The target is the IPT/TIG domain of human Plexin-D1.

Target sequence: PEIHAIEPLSGPLDGGTLLTIRGRNLGRRLSDVAHGVWIGGVACEPLPDRYTVSEEIVCVTGPAPGPLSGVVTVNASKEGKSRDRFSYV

Starting binder sequence: GLSPRSRRYVRFIEKLLAYAAEANSETAQVLLQIIERKVRQRPGLFSPAFLRRLIRRVRRVLRGLDPRRDRAAVRAARRAIRSLRRALRRAS

Predicted structure:
């Protein structure tokens, strides 16, 4: 996977932000990435109705234990990392 | 009173339920499974009043599903209700 952009770049500690991840090789189907999207150590759960094969994942951010700035990772068969960080604030 | 972690999880679950009420059945299934997992993993974080309200809200989502077309989402809603009831019994 290659991650080209994430938006937004921040969200509340509570989670529940719909994070858009754009790139390529982001899986051939949702099940390839269903448990493979993370912001640092916090899971971001992909939404089936917003997934675009290979190109876009929209996931819902989980609650964070405190402020953190994390690289977004997508694991399908291999790991891809974002250049930007997502900040829990 | 609720701890900061309890408040975060309460607000998170409320956001997911709001989205589940408007989502298609496949996304509603995923959101209900996340809710079920969070409650099962940390049942003591949630007050009885909150758990009773969640049960009512998940039942509302369940009533909006078609038992024949939306079988997986119906199962996810029913499993979530069972986990919420279990957590409620422990909190009571």
């Amino acid at each position: 996977p290659e991650i080209h952009a994430i938006e937004p770049l921040s969200g509340p500690l509570d989670g529940g932000t719909l994070l858009t991840i754009r790139g390529r090789n982001l899986g051939r189907r949702l099940s390839d990435v269903a448990h493979g999207v993370w912001i640092g150590g916090v899971a971001c759960e992909p939404l089936p109705d917003r997934y675009t094969v290979s190109e876009e994942i929209v996931c819902v951010t989980g609650p964070a234990p405190g402020p953190l700035s994390g690289v977004v990772t997508v694991n399908a068969s291999k790991e891809g990392k974002s250049r930007d960080r997502f900040s829990y604030v | 009173g609720l701890s900061p972690r309890s408040r975060r999880y309460v607000r998170f679950i409320e956001k997911l339920l709001a989205y589940a009420a408007e989502a298609n059945s496949e996304t509603a299934q995923v959101l209900l499974q996340i809710i079920e997992r969070k409650v099962r993993q940390r049942p003591g974080l949630f007050s009885p009043a909150f758990l009773r309200r969640l049960i009512r809200r998940v039942r509302r989502v369940l009533r909006g599903l078609d038992p024949r077309r939306d079988r997986a989402a119906v199962r996810a809603a029913r499993r979530a209700i069972r986990s919420l009831r279990r957590a409620l019994r422990r909190a009571s």

All structures and shifts in binding described here are computed predictions, and none has been checked by experiment.

## Serine at 26

Should serine in place of the binder's Glu26 be avoided? Here, yes: predicted binding drops, so the starting design stays. Glutamate, on helix 2, rests against the target's Pro48, while the shorter serine only grazes Pro48 and Asp49. The binder's neighboring Thr27 also loses its hydrogen bond to the Asp49 backbone.

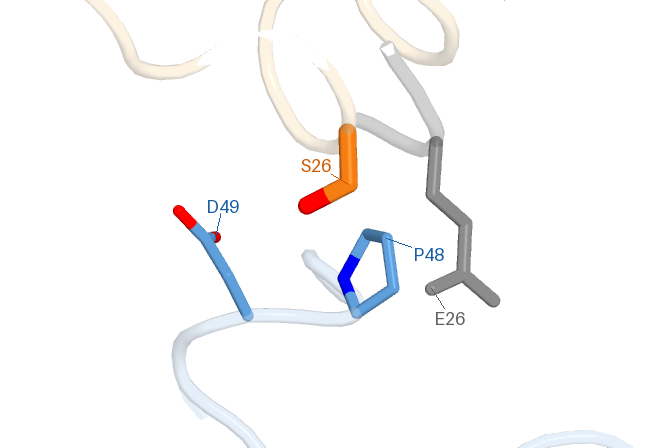
Serine (orange) in place of Glu26 (gray), with the target's Pro48 and Asp49 in blue. These views use one predicted model apiece and draw its polar contacts as dashes; only those that persist from model to model count as bonds in the text.

## Positions 19 and 27

Do isoleucine in place of Tyr19 and tyrosine in place of Thr27 compromise binding? Yes, severely, by prediction. Tyr19 on helix 1 lies against the target's Leu18, and Thr27 touches the target's Leu47 and hydrogen-bonds to Asp49. The mutant cannot be placed reliably on the target, and neither change can be blamed alone.

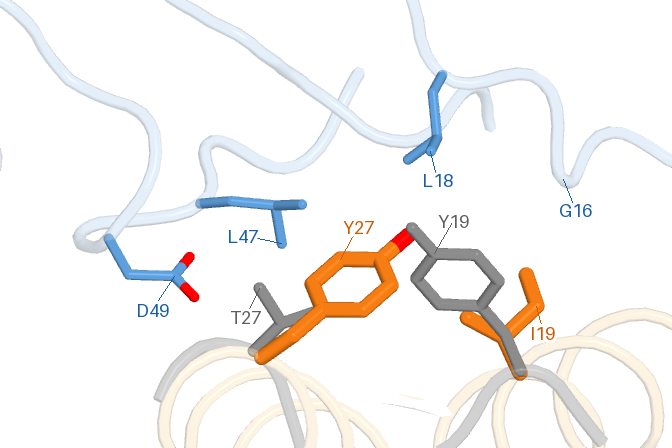
Tyrosine for Thr27 and isoleucine for Tyr19 near target Gly16, Leu18, Leu47 and Asp49, with the old binder overlaid on the new pose.

## Positions 8, 12, 15 and 34

Does binding strengthen with isoleucine in place of both Arg8 and Phe12, asparagine in place of Lys15 and histidine in place of Ile34? No, predicted binding gets far weaker. The first three original residues, all on helix 1, engage the target's loops around Gly15 and Pro63, while Ile34 meets its Glu45. No dependable bound arrangement emerges to show which loss matters most.

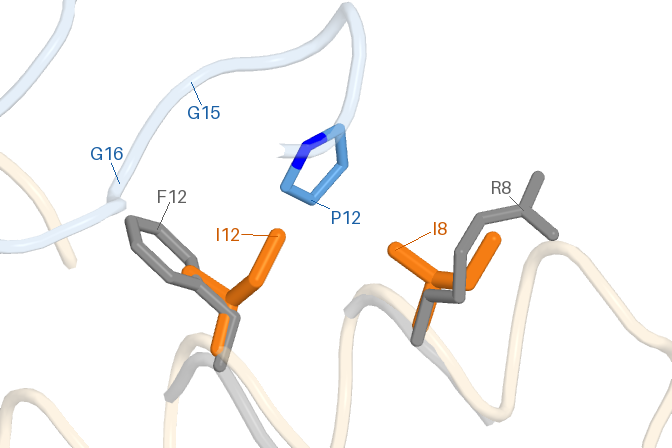
Isoleucines for Phe12 and Arg8 near target Pro12, Gly15 and Gly16, with the old binder overlaid on the new pose.

## Positions 34 and 61

Do valine in place of Ile34 and isoleucine in place of Val61 make the binder stick better? Yes, modelled binding improves, making this the best design so far. The smaller valine still touches the target's Glu45, and the binder's Val30 now reaches it too. Binder position 61, on helix 3, has no lasting target contact either way. It might affect internal packing, but the two effects cannot be separated.

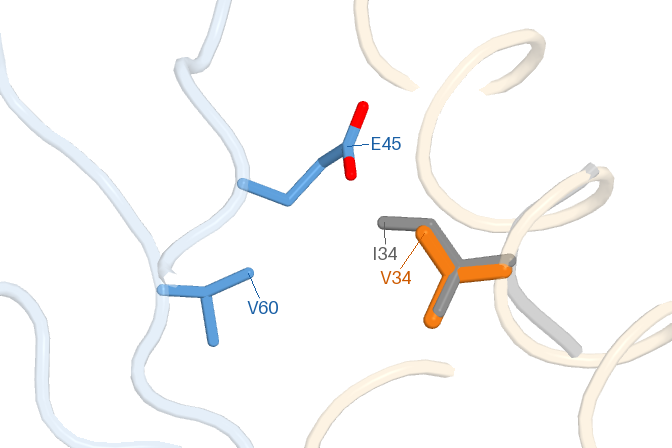
Valine in place of Ile34, with target Glu45 and Val60.

## Alanine at 4

With alanine in place of Pro4, would the complex be more or less stable? More stable, by prediction, and the change is carried forward. Neither residue holds onto the target, but the binder's Tyr19 gains a hydrogen bond to the target's Gly16 backbone and loses contact with its Leu47. Alanine generally suits helices, so an indirect effect through helix 1 is plausible.

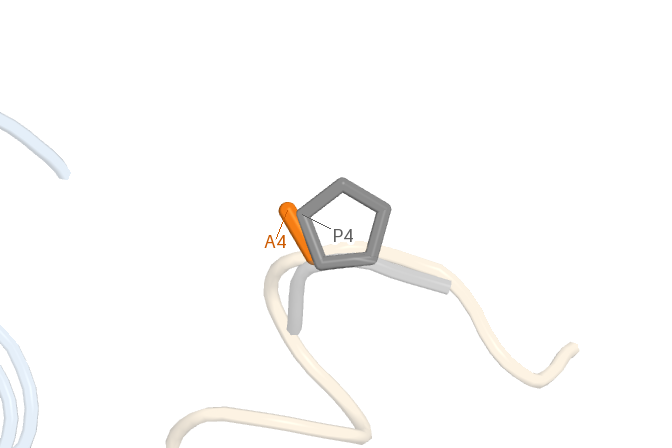
Alanine in place of Pro4, with no target residue close enough to draw.

## Tyrosine at 12

Should tyrosine in place of Phe12 be avoided? Not necessarily: it is predicted to be neutral, though it is not kept. Both rings cover the target's Gly15, Gly62 and Pro63, where the glycines leave backbone exposed to a flat side chain. Tyrosine gives up the target's Gly16, and binder Val30 loses target Glu45, at no evident cost.

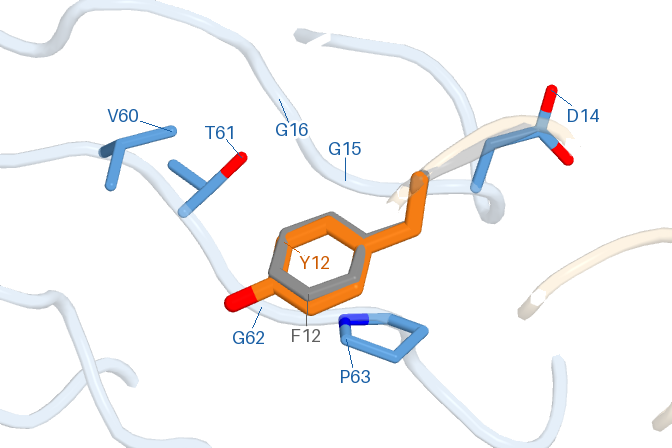
Tyrosine in place of Phe12, with target Gly15, Gly16, Gly62 and Pro63.

## Positions 12 and 27

Do tyrosine in place of Phe12 and serine in place of Thr27 compromise binding relative to the best design so far? Yes, computed binding weakens. The ring keeps its contacts, and serine preserves the hydrogen bonds to the target's Asp49 but no longer nestles against it. Since tyrosine alone is neutral, threonine's missing methyl group is a reasonable suspect.

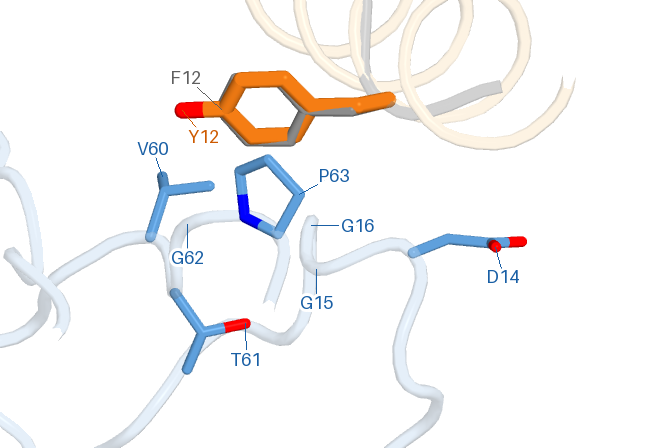
Tyrosine in place of Phe12, beside the target's Asp14 to Gly16 and Val60 to Pro63.

## Serine at 27

Does serine in place of Thr27, by itself, strengthen binding? No, predicted binding gets weaker, and threonine stays. The hydrogen bonds to the target's Asp49 survive, but close packing with Asp49 and Leu47 goes. In this version of the binder, the methyl group seems to help.

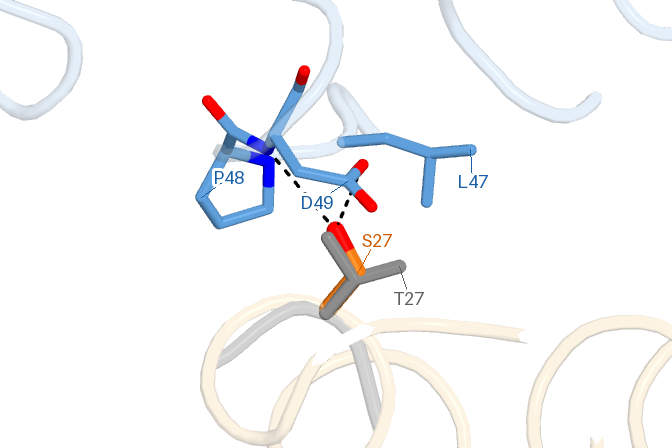
Serine in place of Thr27, with target Leu47, Pro48 and Asp49.

## Methionine at 26, arginine at 27

Do methionine in place of Glu26 and arginine in place of Thr27 make the binder stick better? No, modelled binding is far worse. Methionine maintains contact with the target's Pro48. Arginine forms a salt bridge with the target's Asp49, but gives up threonine's hydrogen bonds and brings positive charge near the target's Arg50. Binder Leu31 also loses target Leu47. Bulk and repulsion may outweigh the salt bridge, though methionine could contribute too.

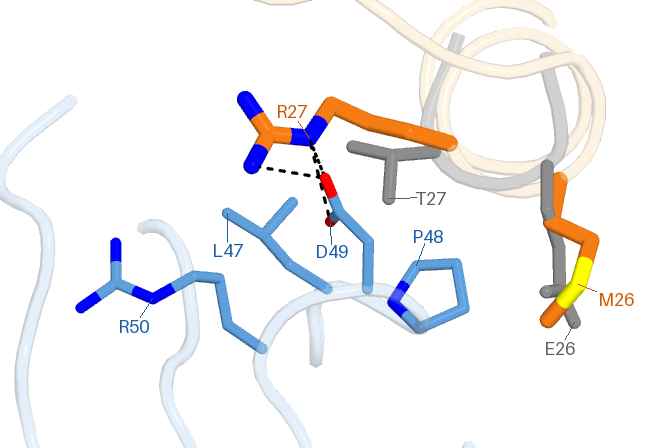
Arginine for Thr27 and methionine for Glu26, with target Leu47, Pro48, Asp49 and Arg50.

## Positions 12, 26, 27 and 47

Would the complex be more or less stable with tyrosine in place of Phe12, serine in place of both Glu26 and Thr27, and threonine in place of Ser47? About equally stable, by prediction, so none is kept. The serines touch the target's Pro48 and Leu47, while binder position 47 sits in a loop without lasting target contact. Binder Arg8 gains the target's Pro63 and Ala64, perhaps offsetting the cost each serine shows alone.

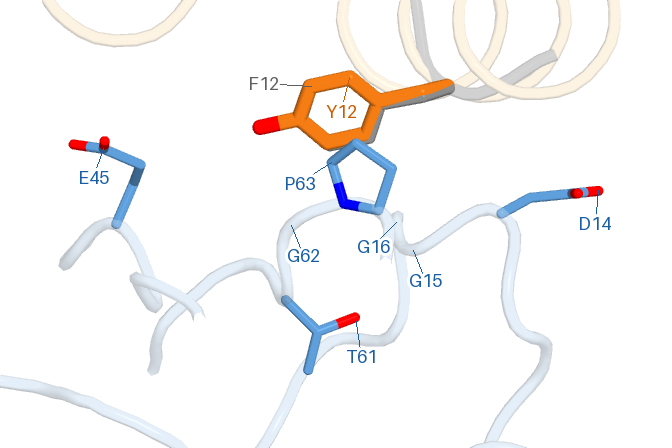
Tyrosine in place of Phe12, with target Gly15, Glu45, Gly62 and Pro63.

## Tyrosine at 15

Should tyrosine in place of Lys15 be avoided? Yes, expected binding drops. Lysine hydrogen-bonds to the target's Gly15 backbone and lies against Gly16, whereas tyrosine meets the target's Val60 instead. Binder Phe12 loses both glycines and Tyr19 loses its bond to Gly16, suggesting that another ring unsettles this patch.

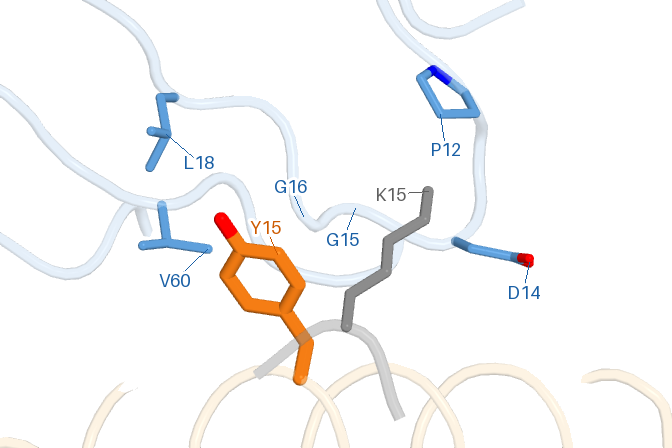
Tyrosine in place of Lys15, with target Gly15, Gly16 and Val60.

## Positions 8 and 16

Do tyrosine in place of Arg8 and asparagine in place of Leu16 compromise binding? Yes, predicted binding falls sharply, and no trustworthy placement is found. Arg8 lies along the target's Leu13, Asp14 and Pro65 and hydrogen-bonds to the backbone of Ala64 and Pro65. Leu16 only brushes the target, so losing arginine looks the likelier cause, although asparagine could also weaken the helix.

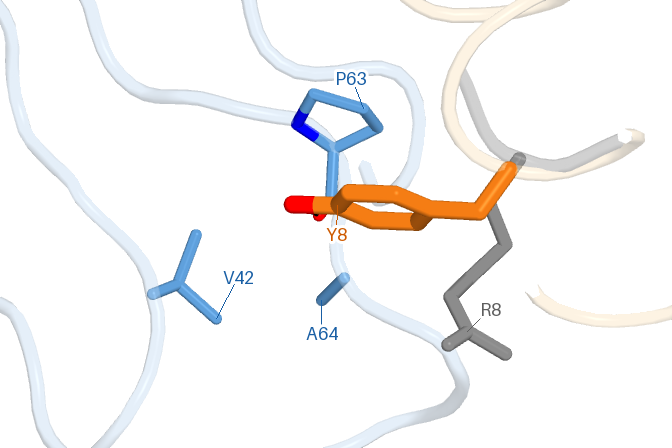
Tyrosine for Arg8 near target Val42, Pro63 and Ala64, with the old binder overlaid on the new pose.

## Positions 19 and 31

Do arginine in place of Tyr19 and isoleucine in place of Leu31 strengthen binding? No, computed binding gets much weaker. Arginine keeps tyrosine's contacts with the target's Gly16 and Leu18, but isoleucine, on helix 2, scarcely reaches leucine's target partner, Leu47. The binder's Arg11 also loses its salt bridge to target Asp14, and Arg8 and Phe12 shed contacts nearby. Either change could be responsible.

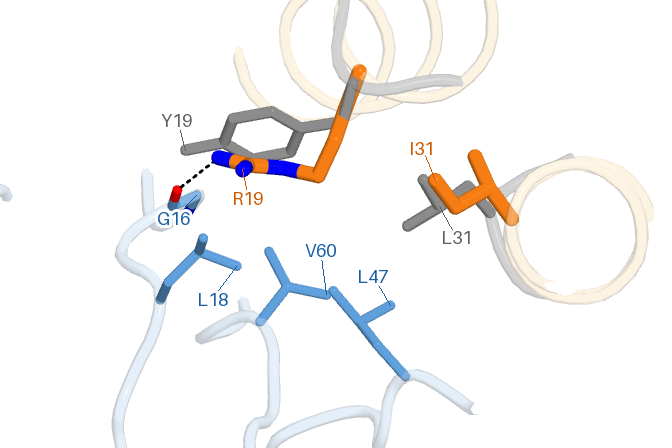
Arginine for Tyr19 and isoleucine for Leu31, with target Gly16, Leu18, Leu47 and Val60.

## Positions 12, 26, 27 and 42

Does the binder stick better with tyrosine in place of Phe12, serine in place of both Glu26 and Thr27, and histidine in place of Arg42? Yes, slightly, by prediction, and this becomes the best design so far. Most contacts persist, and the backbone of binder Asn24 gains a hydrogen bond to the target's Asp49. Loop position 42 makes no regular target contact before or after, and the contacts do not single out a cause.

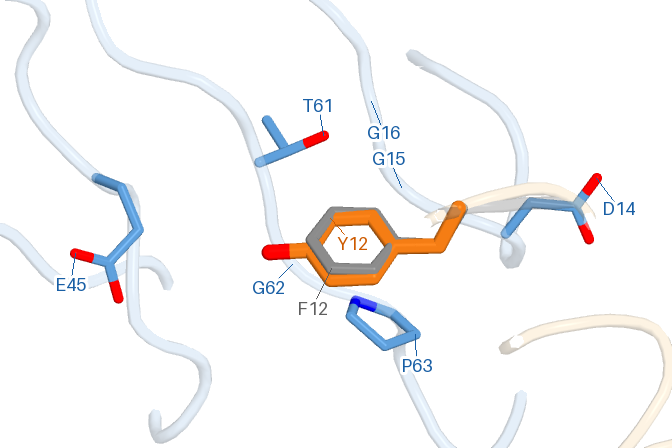
Tyrosine in place of Phe12, with target Gly15, Gly16, Glu45, Gly62 and Pro63.

## Tyrosine at 24

With tyrosine in place of Asn24, would the complex be more or less stable? Slightly less stable in the model, so asparagine stays. At this loop position, both residues lean on the target's Asp49 and hydrogen-bond to it through their own backbone. The contacts leave the small loss unexplained.

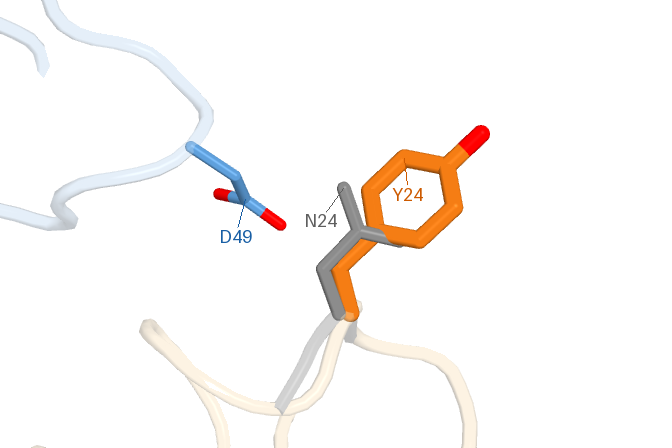
Tyrosine in place of Asn24, with target Asp49.

## Positions 12 and 26

Should phenylalanine in place of Tyr12, with glycine in place of Ser26, be avoided? Not necessarily: the pair is predicted to be neutral, but is not adopted. Phenylalanine adds contact with the target's Asp14, while glycine, lacking a side chain, hardly meets its Pro48. Binder Arg8 loses its hydrogen bond to target Ala64. Gains and losses may cancel.

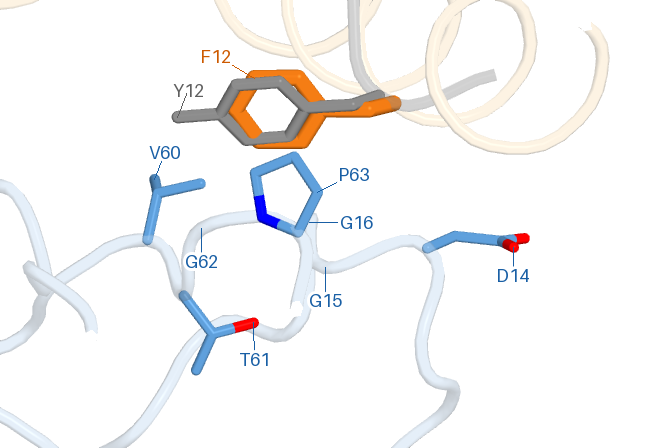
Phenylalanine in place of Tyr12, with target Asp14, Gly15, Gly16, Gly62 and Pro63.

## Glutamate at 26, aspartate at 27

Do glutamate in place of Ser26 and aspartate in place of Ser27 compromise binding? No, predicted binding matches the best design so far, which stays. Both acids approach the target's negative Asp49, but aspartate keeps the hydrogen bond to its backbone and forms a salt bridge with the target's Arg50. That attraction may balance the repulsion.

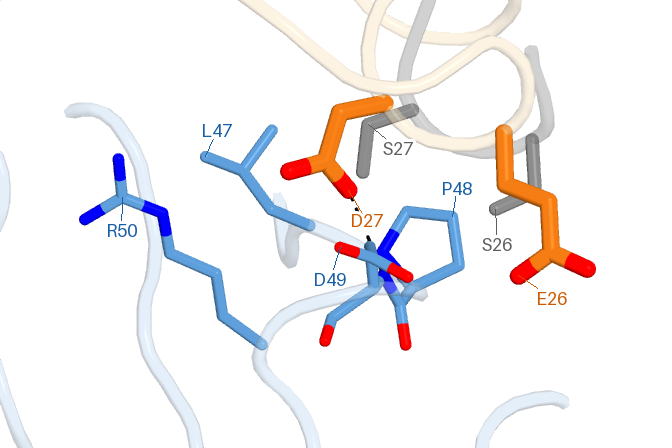
Aspartate for Ser27 and glutamate for Ser26, with target Leu47, Pro48, Asp49 and Arg50.

## Threonine at 27

Does threonine in place of Ser27 strengthen binding? No, modelled binding stays about the same, and serine remains. Threonine restores packing against the target's Asp49, but binder Asn24 loses its backbone hydrogen bond there. Threonine's earlier advantage apparently depends on the surrounding sequence.

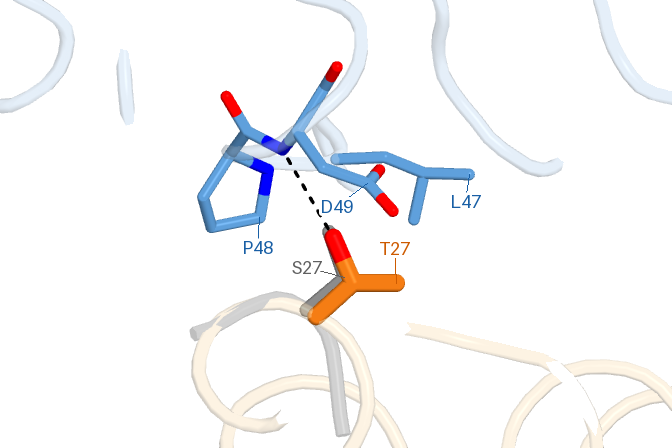
Threonine in place of Ser27, with target Leu47, Pro48 and Asp49.

## What this target wants

The best design overall carries Ala4, Tyr12, Ser26, Ser27, Val34, His42 and Ile61, and is predicted to bind far better than the start.

Final sequence: GLSARSRRYVRYIEKLLAYAAEANSSSAQVLLQVIERKVRQHPGLFSPAFLRRLIRRVRRILRGLDPRRDRAAVRAARRAIRSLRRALRRAS

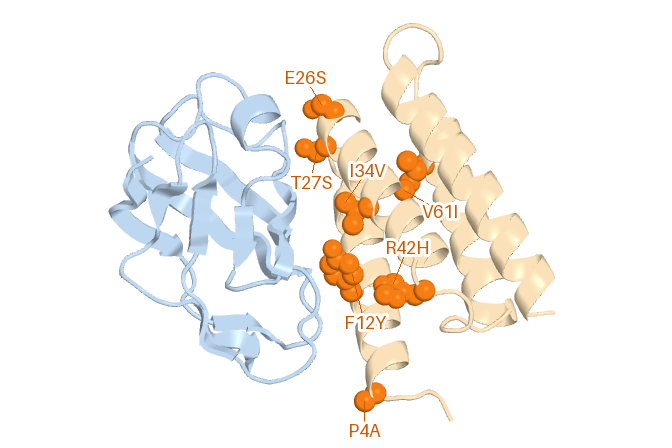
The final complex, with the target pale blue, the binder pale orange and side chains that differ from the start as orange spheres.

On helix 1, the predictions favor arginine at 8 and lysine at 15 to hydrogen-bond to the target's backbone, and arginine at 11 to pair with its Asp14. Position 12 takes either phenylalanine or tyrosine over the glycine-rich patch, and Tyr19 covers the target's Gly16, Leu18 and Val60.

On helix 2, they favor a small polar residue at 27 that hydrogen-bonds to the target's Asp49 backbone, supported by the binder's Asn24. Position 26 accepts glutamate or serine, depending on context. Binder Val30 and Leu31 supply nonpolar contact with target Pro48 and Leu47, while binder Val34 and Arg37 meet target Glu45 through packing and a salt bridge. Away from the interface, alanine is preferred to proline at 4.

The predictions argue against tyrosine at 15 and, mildly, at 24. They also discourage bulky residues at 27 and replacing Arg8 or Tyr19, though those warnings come only from mutants with several changes.